# Nanobody variants against a clostridial Rrf2 family protein

The target was an Rrf2 family protein from Clostridia: MMITRESDYAIRIIRALKDGELLPLEQICQRELVPKQFAYKILKKLERSGLVSIRRGAGGGCILNRSLADLTLLDIIKAADEEFFLNPCLDSQYHCGYAASFDGCKVHCELARVQRVLEEELKRTSLDRLFNESG

The starting nanobody, numbered sequentially along its chain, was: QVQLQESGGGLVQPGGSLRLSCAASGFTFSLHAMSWVRQAPGEGREWVSFINGKGNHIGYADSVKGRFTIARDNVKNTLYLLMDSLKSDDTAVYYCAKGAAFHEGSEGVYWGQGTQVTVSS

All structures and binding effects here are computed estimates that await experimental confirmation.

## 1. A100M

The binder's Ala100, in CDR3, made a backbone hydrogen bond to target Asn65. One would expect the A100M variant to bind more weakly than the starting design, which remained the incumbent. No reliable pose emerged, perhaps because methionine needed more room than this close backbone approach allowed.

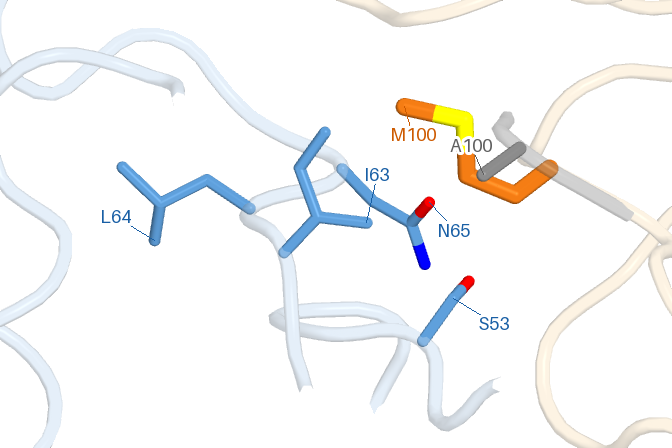
A100M near target Ser53, Ile63 and Asn65, with the old side chain gray, the new one orange and target residues blue. Throughout, dashed lines are the polar contacts of just the one model drawn; the text follows the consensus of the predictions, so the two can differ.

## 2. F50I and A101P

In CDR2, Phe50 rested against target Ile63, while Ala101 in CDR3 had no steady partner. The F50I/A101P variant was predicted to engage the target less strongly than the incumbent did. Its placement was uncertain. Isoleucine may have covered less hydrophobic surface than the ring, or proline may have distorted the loop.

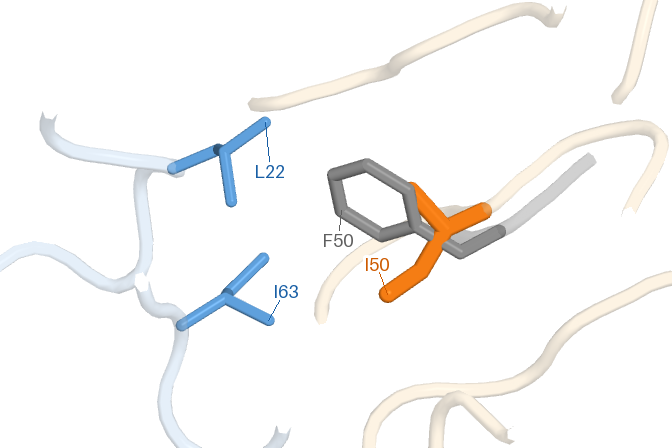
F50I beside target Leu22 and Ile63.

## 3. F102W

CDR3's Phe102 lay against target Leu22 and the strand residues Ser53, Ile54, Arg55 and Ile63. F102W made for a far worse predicted binder. No convincing complex formed, suggesting that a patch suited to a phenyl ring could not accommodate the larger indole.

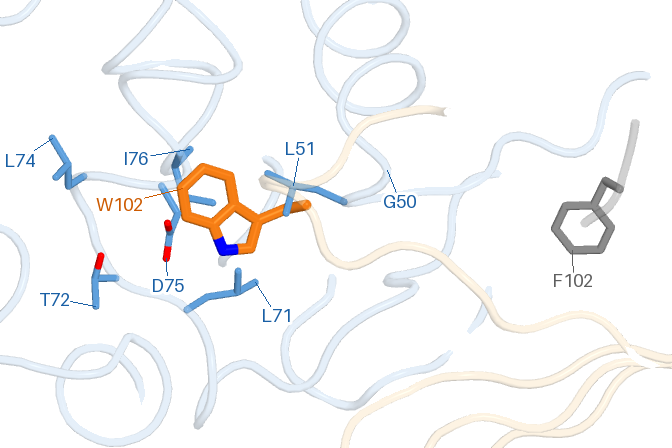
F102W laid onto the incumbent's pose, with target Leu51, Leu71, Leu74 and Ile76.

## 4. L31Y and F102D

Leu31 in CDR1 touched target Ser67 and Asp70 and shared a backbone hydrogen bond with Ser67; binder Phe102 covered the strand patch. Computed affinity following L31Y and F102D turned out far lower. The pose was unresolved. Putting a carboxylate against target Leu22 and Ile63 was probably costly, though the tyrosine may have contributed.

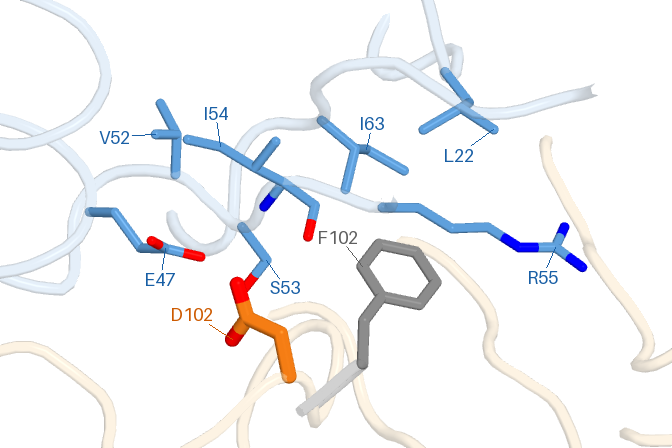
F102D overlaid on the incumbent's pose, near target Leu22, Ile54, Arg55 and Ile63.

## 5. F50K and H57K

Within CDR2, Phe50 contacted target Ile63, while His57 lay against target Gly20 and Glu21 and hydrogen-bonded to the Asp19 backbone. The computed verdict on F50K with H57K was greatly reduced binding. No dependable pose remained. Burying a charge beside Ile63 was a plausible cause, but the two lysines were not separated here.

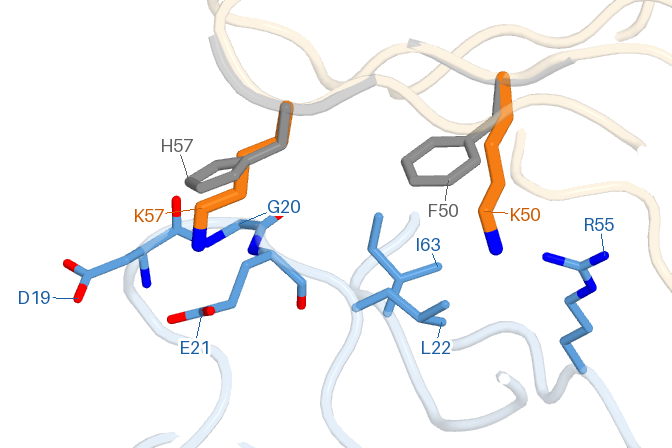
F50K and H57K superimposed on the incumbent's pose, with target Asp19, Gly20, Glu21 and Ile63.

## 6. G105D and G108A

Neither Gly105 nor Gly108 in CDR3 had a consistent target contact. One would expect the G105D/G108A variant to bind more tightly than the incumbent, and both changes were carried forward. Asp105 formed a salt bridge with target Arg56, while Ala108 grazed the target from Glu47 to Gly50. The charge pair offered the obvious explanation, although replacing flexible glycines may also have steadied the loop.

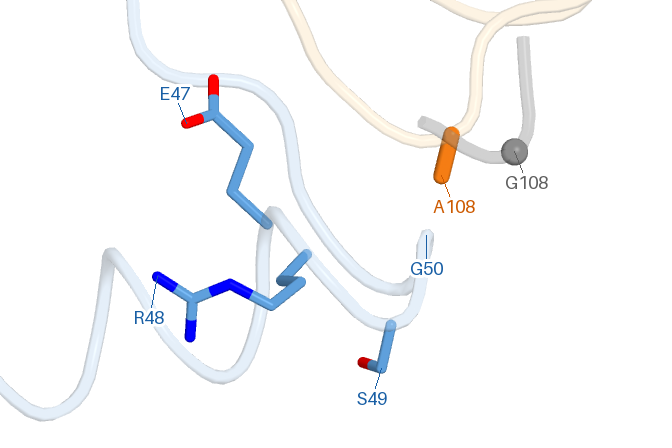
G108A alongside target Glu47, Arg48, Ser49 and Gly50.

## 7. G53A

The binder's Gly53, in CDR2, made no lasting contact. In the model, the G53A variant engaged the target more strongly than the incumbent did, and replaced it. The alanine only brushed target Ser67, so it may have filled a small gap or restrained CDR2.

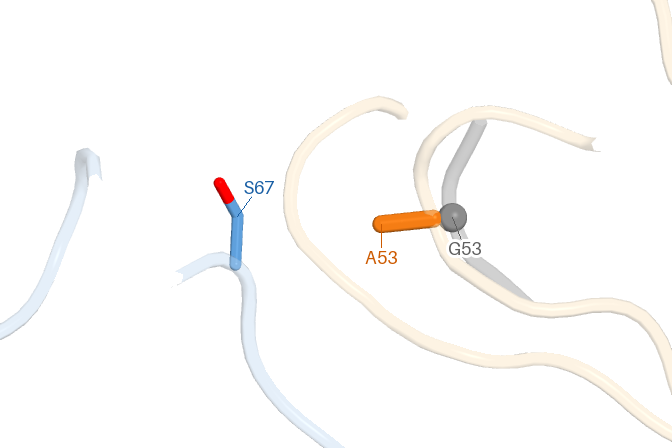
G53A next to target Ser67.

## 8. H32Y and H103F

His32 in CDR1 leaned on target Arg66; His103 in CDR3 touched target Arg56 and hydrogen-bonded to its backbone. Together, H32Y and H103F made for a much poorer predicted binder. It could not be placed reliably. Phenylalanine lacks histidine's hydrogen-bonding nitrogens, which may have mattered, as might tyrosine's extra bulk.

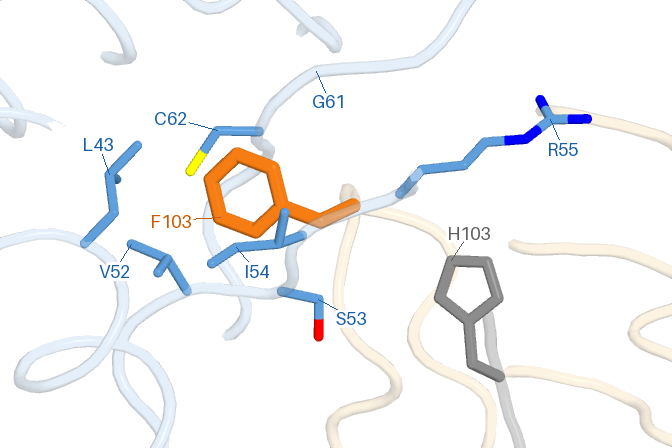
H103F laid onto the incumbent's pose, near target Val52, Ser53, Ile54 and Arg55.

## 9. L31W and E107R

Binder Leu31 sat against target Ser67 and Asp70, and Glu107 in CDR3 against Arg48 on a target helix. Predicted affinity following L31W and E107R turned out lower. Trp31 kept leucine's contacts and binder Ala53 settled onto Ser67, but Arg107 merely skimmed target Glu47. The reversed charge may have been unwelcome near Arg48, though a cost from tryptophan could not be excluded.

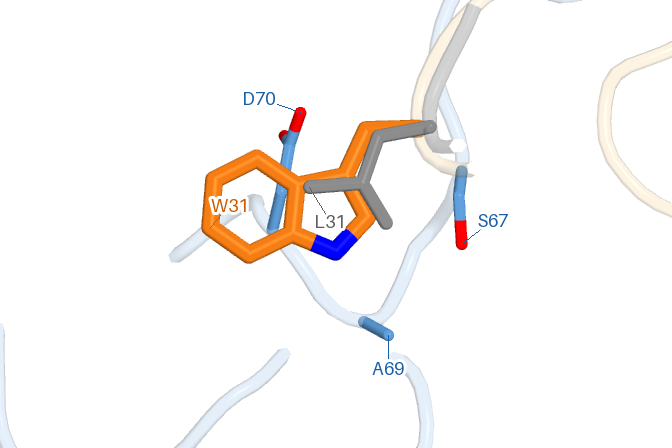
L31W with target Ser67, Ala69 and Asp70.

## 10. G99K and D105E

In CDR3, Gly99 lightly touched target Asn65, and Asp105 paired with target Arg56. The modelled verdict on G99K with D105E was sharply reduced binding. There was no trustworthy pose. Since glutamate preserved the charge, crowding by lysine seemed the likelier culprit, but the longer acid could also have misaligned the salt bridge.

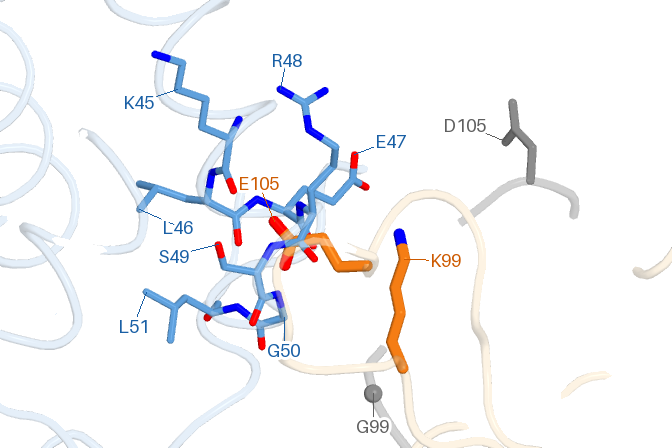
G99K and D105E overlaid on the incumbent's pose, with target Lys45 through Leu51.

## 11. L31I and A108I

Binder Leu31 contacted target Ser67 and Asp70, while binder Ala108 just reached target Glu47, Arg48 and Gly50. One would expect the L31I/A108I variant to bind far more weakly than the incumbent. Ile31 retained the local contacts, but Ile108 found no steady partner. Binder His32 and Glu107 also lost their packing against target Arg66 and Arg48, respectively, suggesting that one or both β-branched side chains had displaced the loops.

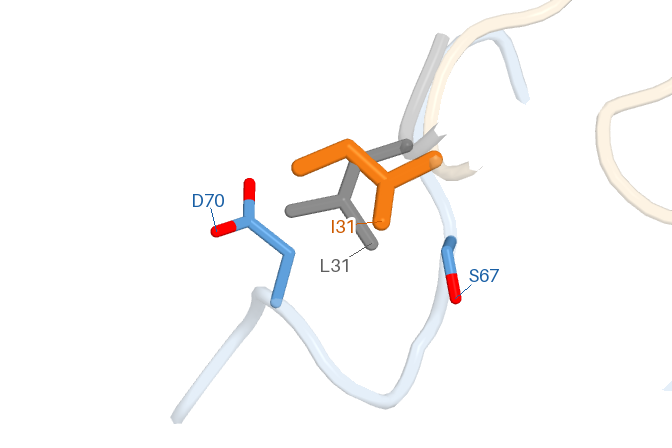
L31I beside target Ser67 and Asp70.

## 12. D105Y and E107W

The binder's Asp105 held the salt bridge to target Arg56, and its Glu107 rested on target Arg48. The D105Y/E107W variant was predicted to engage the target less strongly than the incumbent did. Tyr105 had no stable contact, whereas Trp107 spread over target Glu47, Arg48 and Gly50. Binder Phe102 gained packing against target Ile54, and binder His103 traded its hydrogen bond to the Arg56 backbone for bonds to that side chain and the Ile54 backbone. The added packing apparently could not repay the loss of the acidic groups.

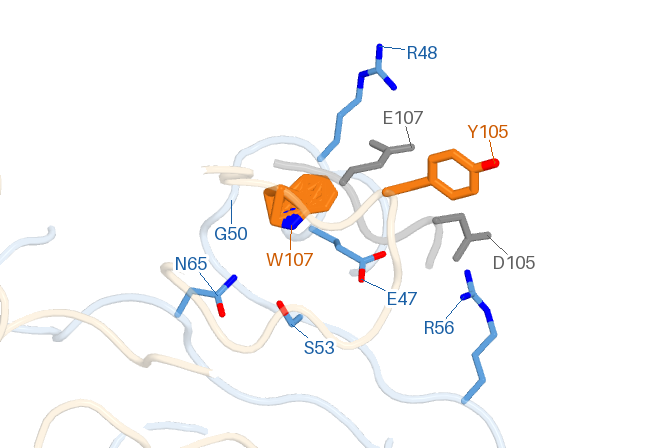
D105Y and E107W with target Glu47, Arg48, Gly50 and Arg56.

## 13. A33L and H57K

Ala33 in CDR1 touched target Asn65, their backbones hydrogen-bonded. Binder His57 bonded to the target's Asp19 backbone and lay against Gly20 and Glu21. A33L with H57K made for a better predicted binder, which became the incumbent.

Leu33 kept the Asn65 interactions and also reached target Ile63. Lys57 stayed against Gly20 and Glu21 without the Asp19 bond, and binder Ala100 lost its bond to Asn65. Extra hydrophobic contact may have outweighed these losses, and lysine may have suited the acidic loop, although no salt bridge appeared there.

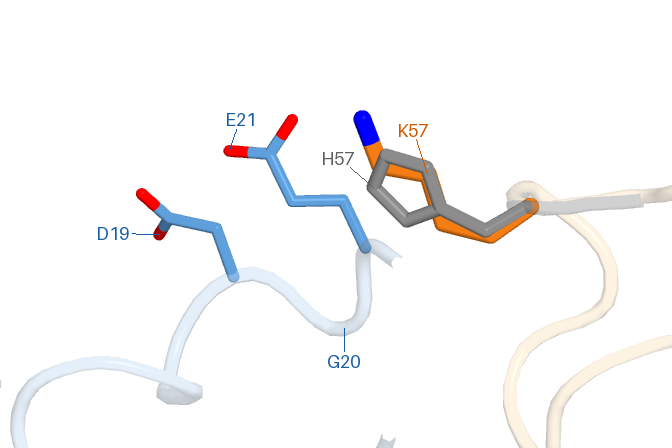
H57K beside target Asp19, Gly20 and Glu21.

## 14. H32F

Binder His32 lay against target Arg66. Computed affinity following H32F turned out about the same, so the incumbent stayed. Phe32 made the same contact, suggesting that a flat ring mattered more here than histidine's polarity.

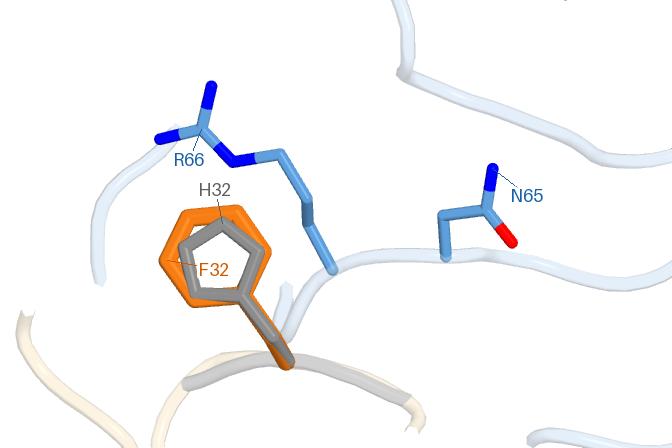
H32F near target Asn65 and Arg66.

## 15. L31K and E107Q

Binder Leu31 still touched target Ser67 and Asp70. Binder Glu107 by now formed salt bridges with target Lys44 and Arg48, despite the nearby like charge of Glu47. The predicted verdict on L31K with E107Q was greatly reduced binding. Lys31 kept a backbone bond to Ser67 but paired with target Asp128, while the Gln107 backbone bonded to target Asn65. These new partners suggested a shifted pose that compensated poorly for the lost packing and helix salt bridges.

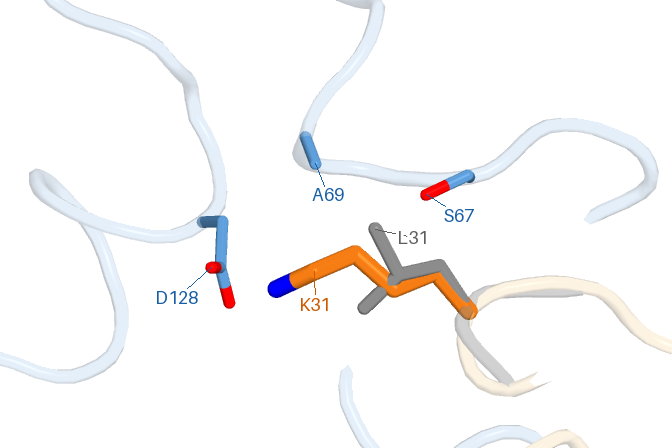
L31K with target Ser67, Ala69 and Asp128, the incumbent laid onto the variant's pose.

## 16. F102I

Binder Phe102 still covered target Leu22, Ser53, Ile54, Arg55 and Ile63. One would expect the F102I variant to bind much more weakly than the incumbent. It found no well-defined pose. Hydrophobicity alone seemed insufficient, presumably because a branched side chain could not reproduce the ring's flat face.

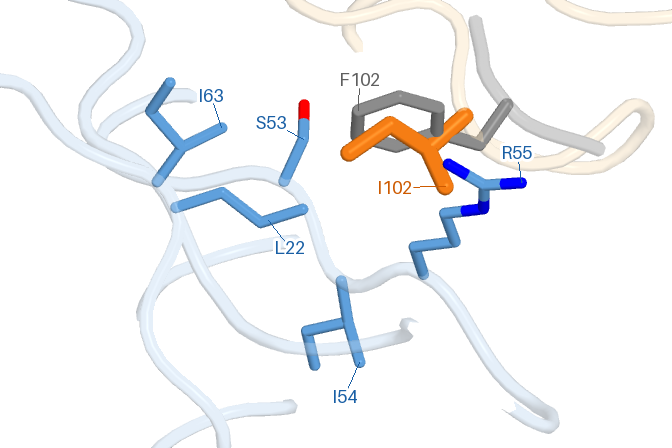
F102I among target Leu22, Ser53, Ile54, Arg55 and Ile63.

## 17. L31H and G99N

The binder's Leu31 met target Ser67 and Asp70, and its Gly99 grazed target Asn65. As modelled, the L31H/G99N variant engaged the target far less strongly than the incumbent did.

His31 preserved leucine's contacts, Asn99 packed against Asn65 and bonded to it through its backbone, and binder Ala101 gained a backbone bond to target Ser53. However, framework Trp47 lost target Arg55, binder Phe102 lost target Ile63, and binder His103 lost its bond to the target's Arg56 backbone. A side chain at position 99 may have levered CDR3 out of place, though neither change was tested alone.

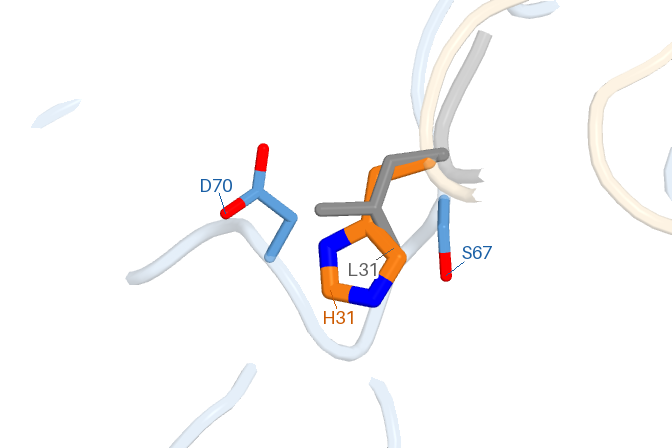
L31H next to target Ser67 and Asp70.

## The best design and what the target wants

Variant 13, carrying A33L, G53A, H57K, G105D and G108A, was best overall and was predicted to bind far better than the start, with a confidently modelled interface.

Its sequence was: QVQLQESGGGLVQPGGSLRLSCAASGFTFSLHLMSWVRQAPGEGREWVSFINAKGNKIGYADSVKGRFTIARDNVKNTLYLLMDSLKSDDTAVYYCAKGAAFHEDSEAVYWGQGTQVTVSS

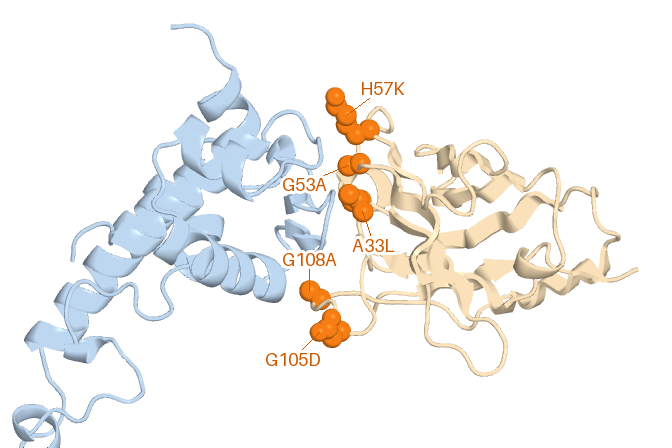
The final complex, with the target pale blue, the binder pale orange and side chains that differ from the start as orange spheres.

The predictions favored a hydrophobic center on the target's strands. Binder Phe102 had the clearest requirement, since both tryptophan and isoleucine fared far worse as single changes. Around it, binder Leu33 and Phe50 covered target Ile63, and framework Trp47 met target Arg55. CDR1 followed the target's Asn65 to Ser67 loop, with backbone bonds from Leu31 and Leu33 and either histidine or phenylalanine at position 32.

At the edges, the favored design matched charge and polarity: binder Asp105 and His103 faced target Arg56, binder Glu107 faced target Lys44 and Arg48, and binder Lys57 lay beside target Glu21. Small residues were preferred at binder positions 53, 99, 100 and 108, with glycine at 99 and alanine at the others.

The predictions argued against charge in the hydrophobic center, bulk at positions 99, 100 and 108, loss of the CDR3 acids at 105 and 107, and replacement of Leu31. Most of those cautions rested on paired changes, so they were less certain than the preference for phenylalanine at 102.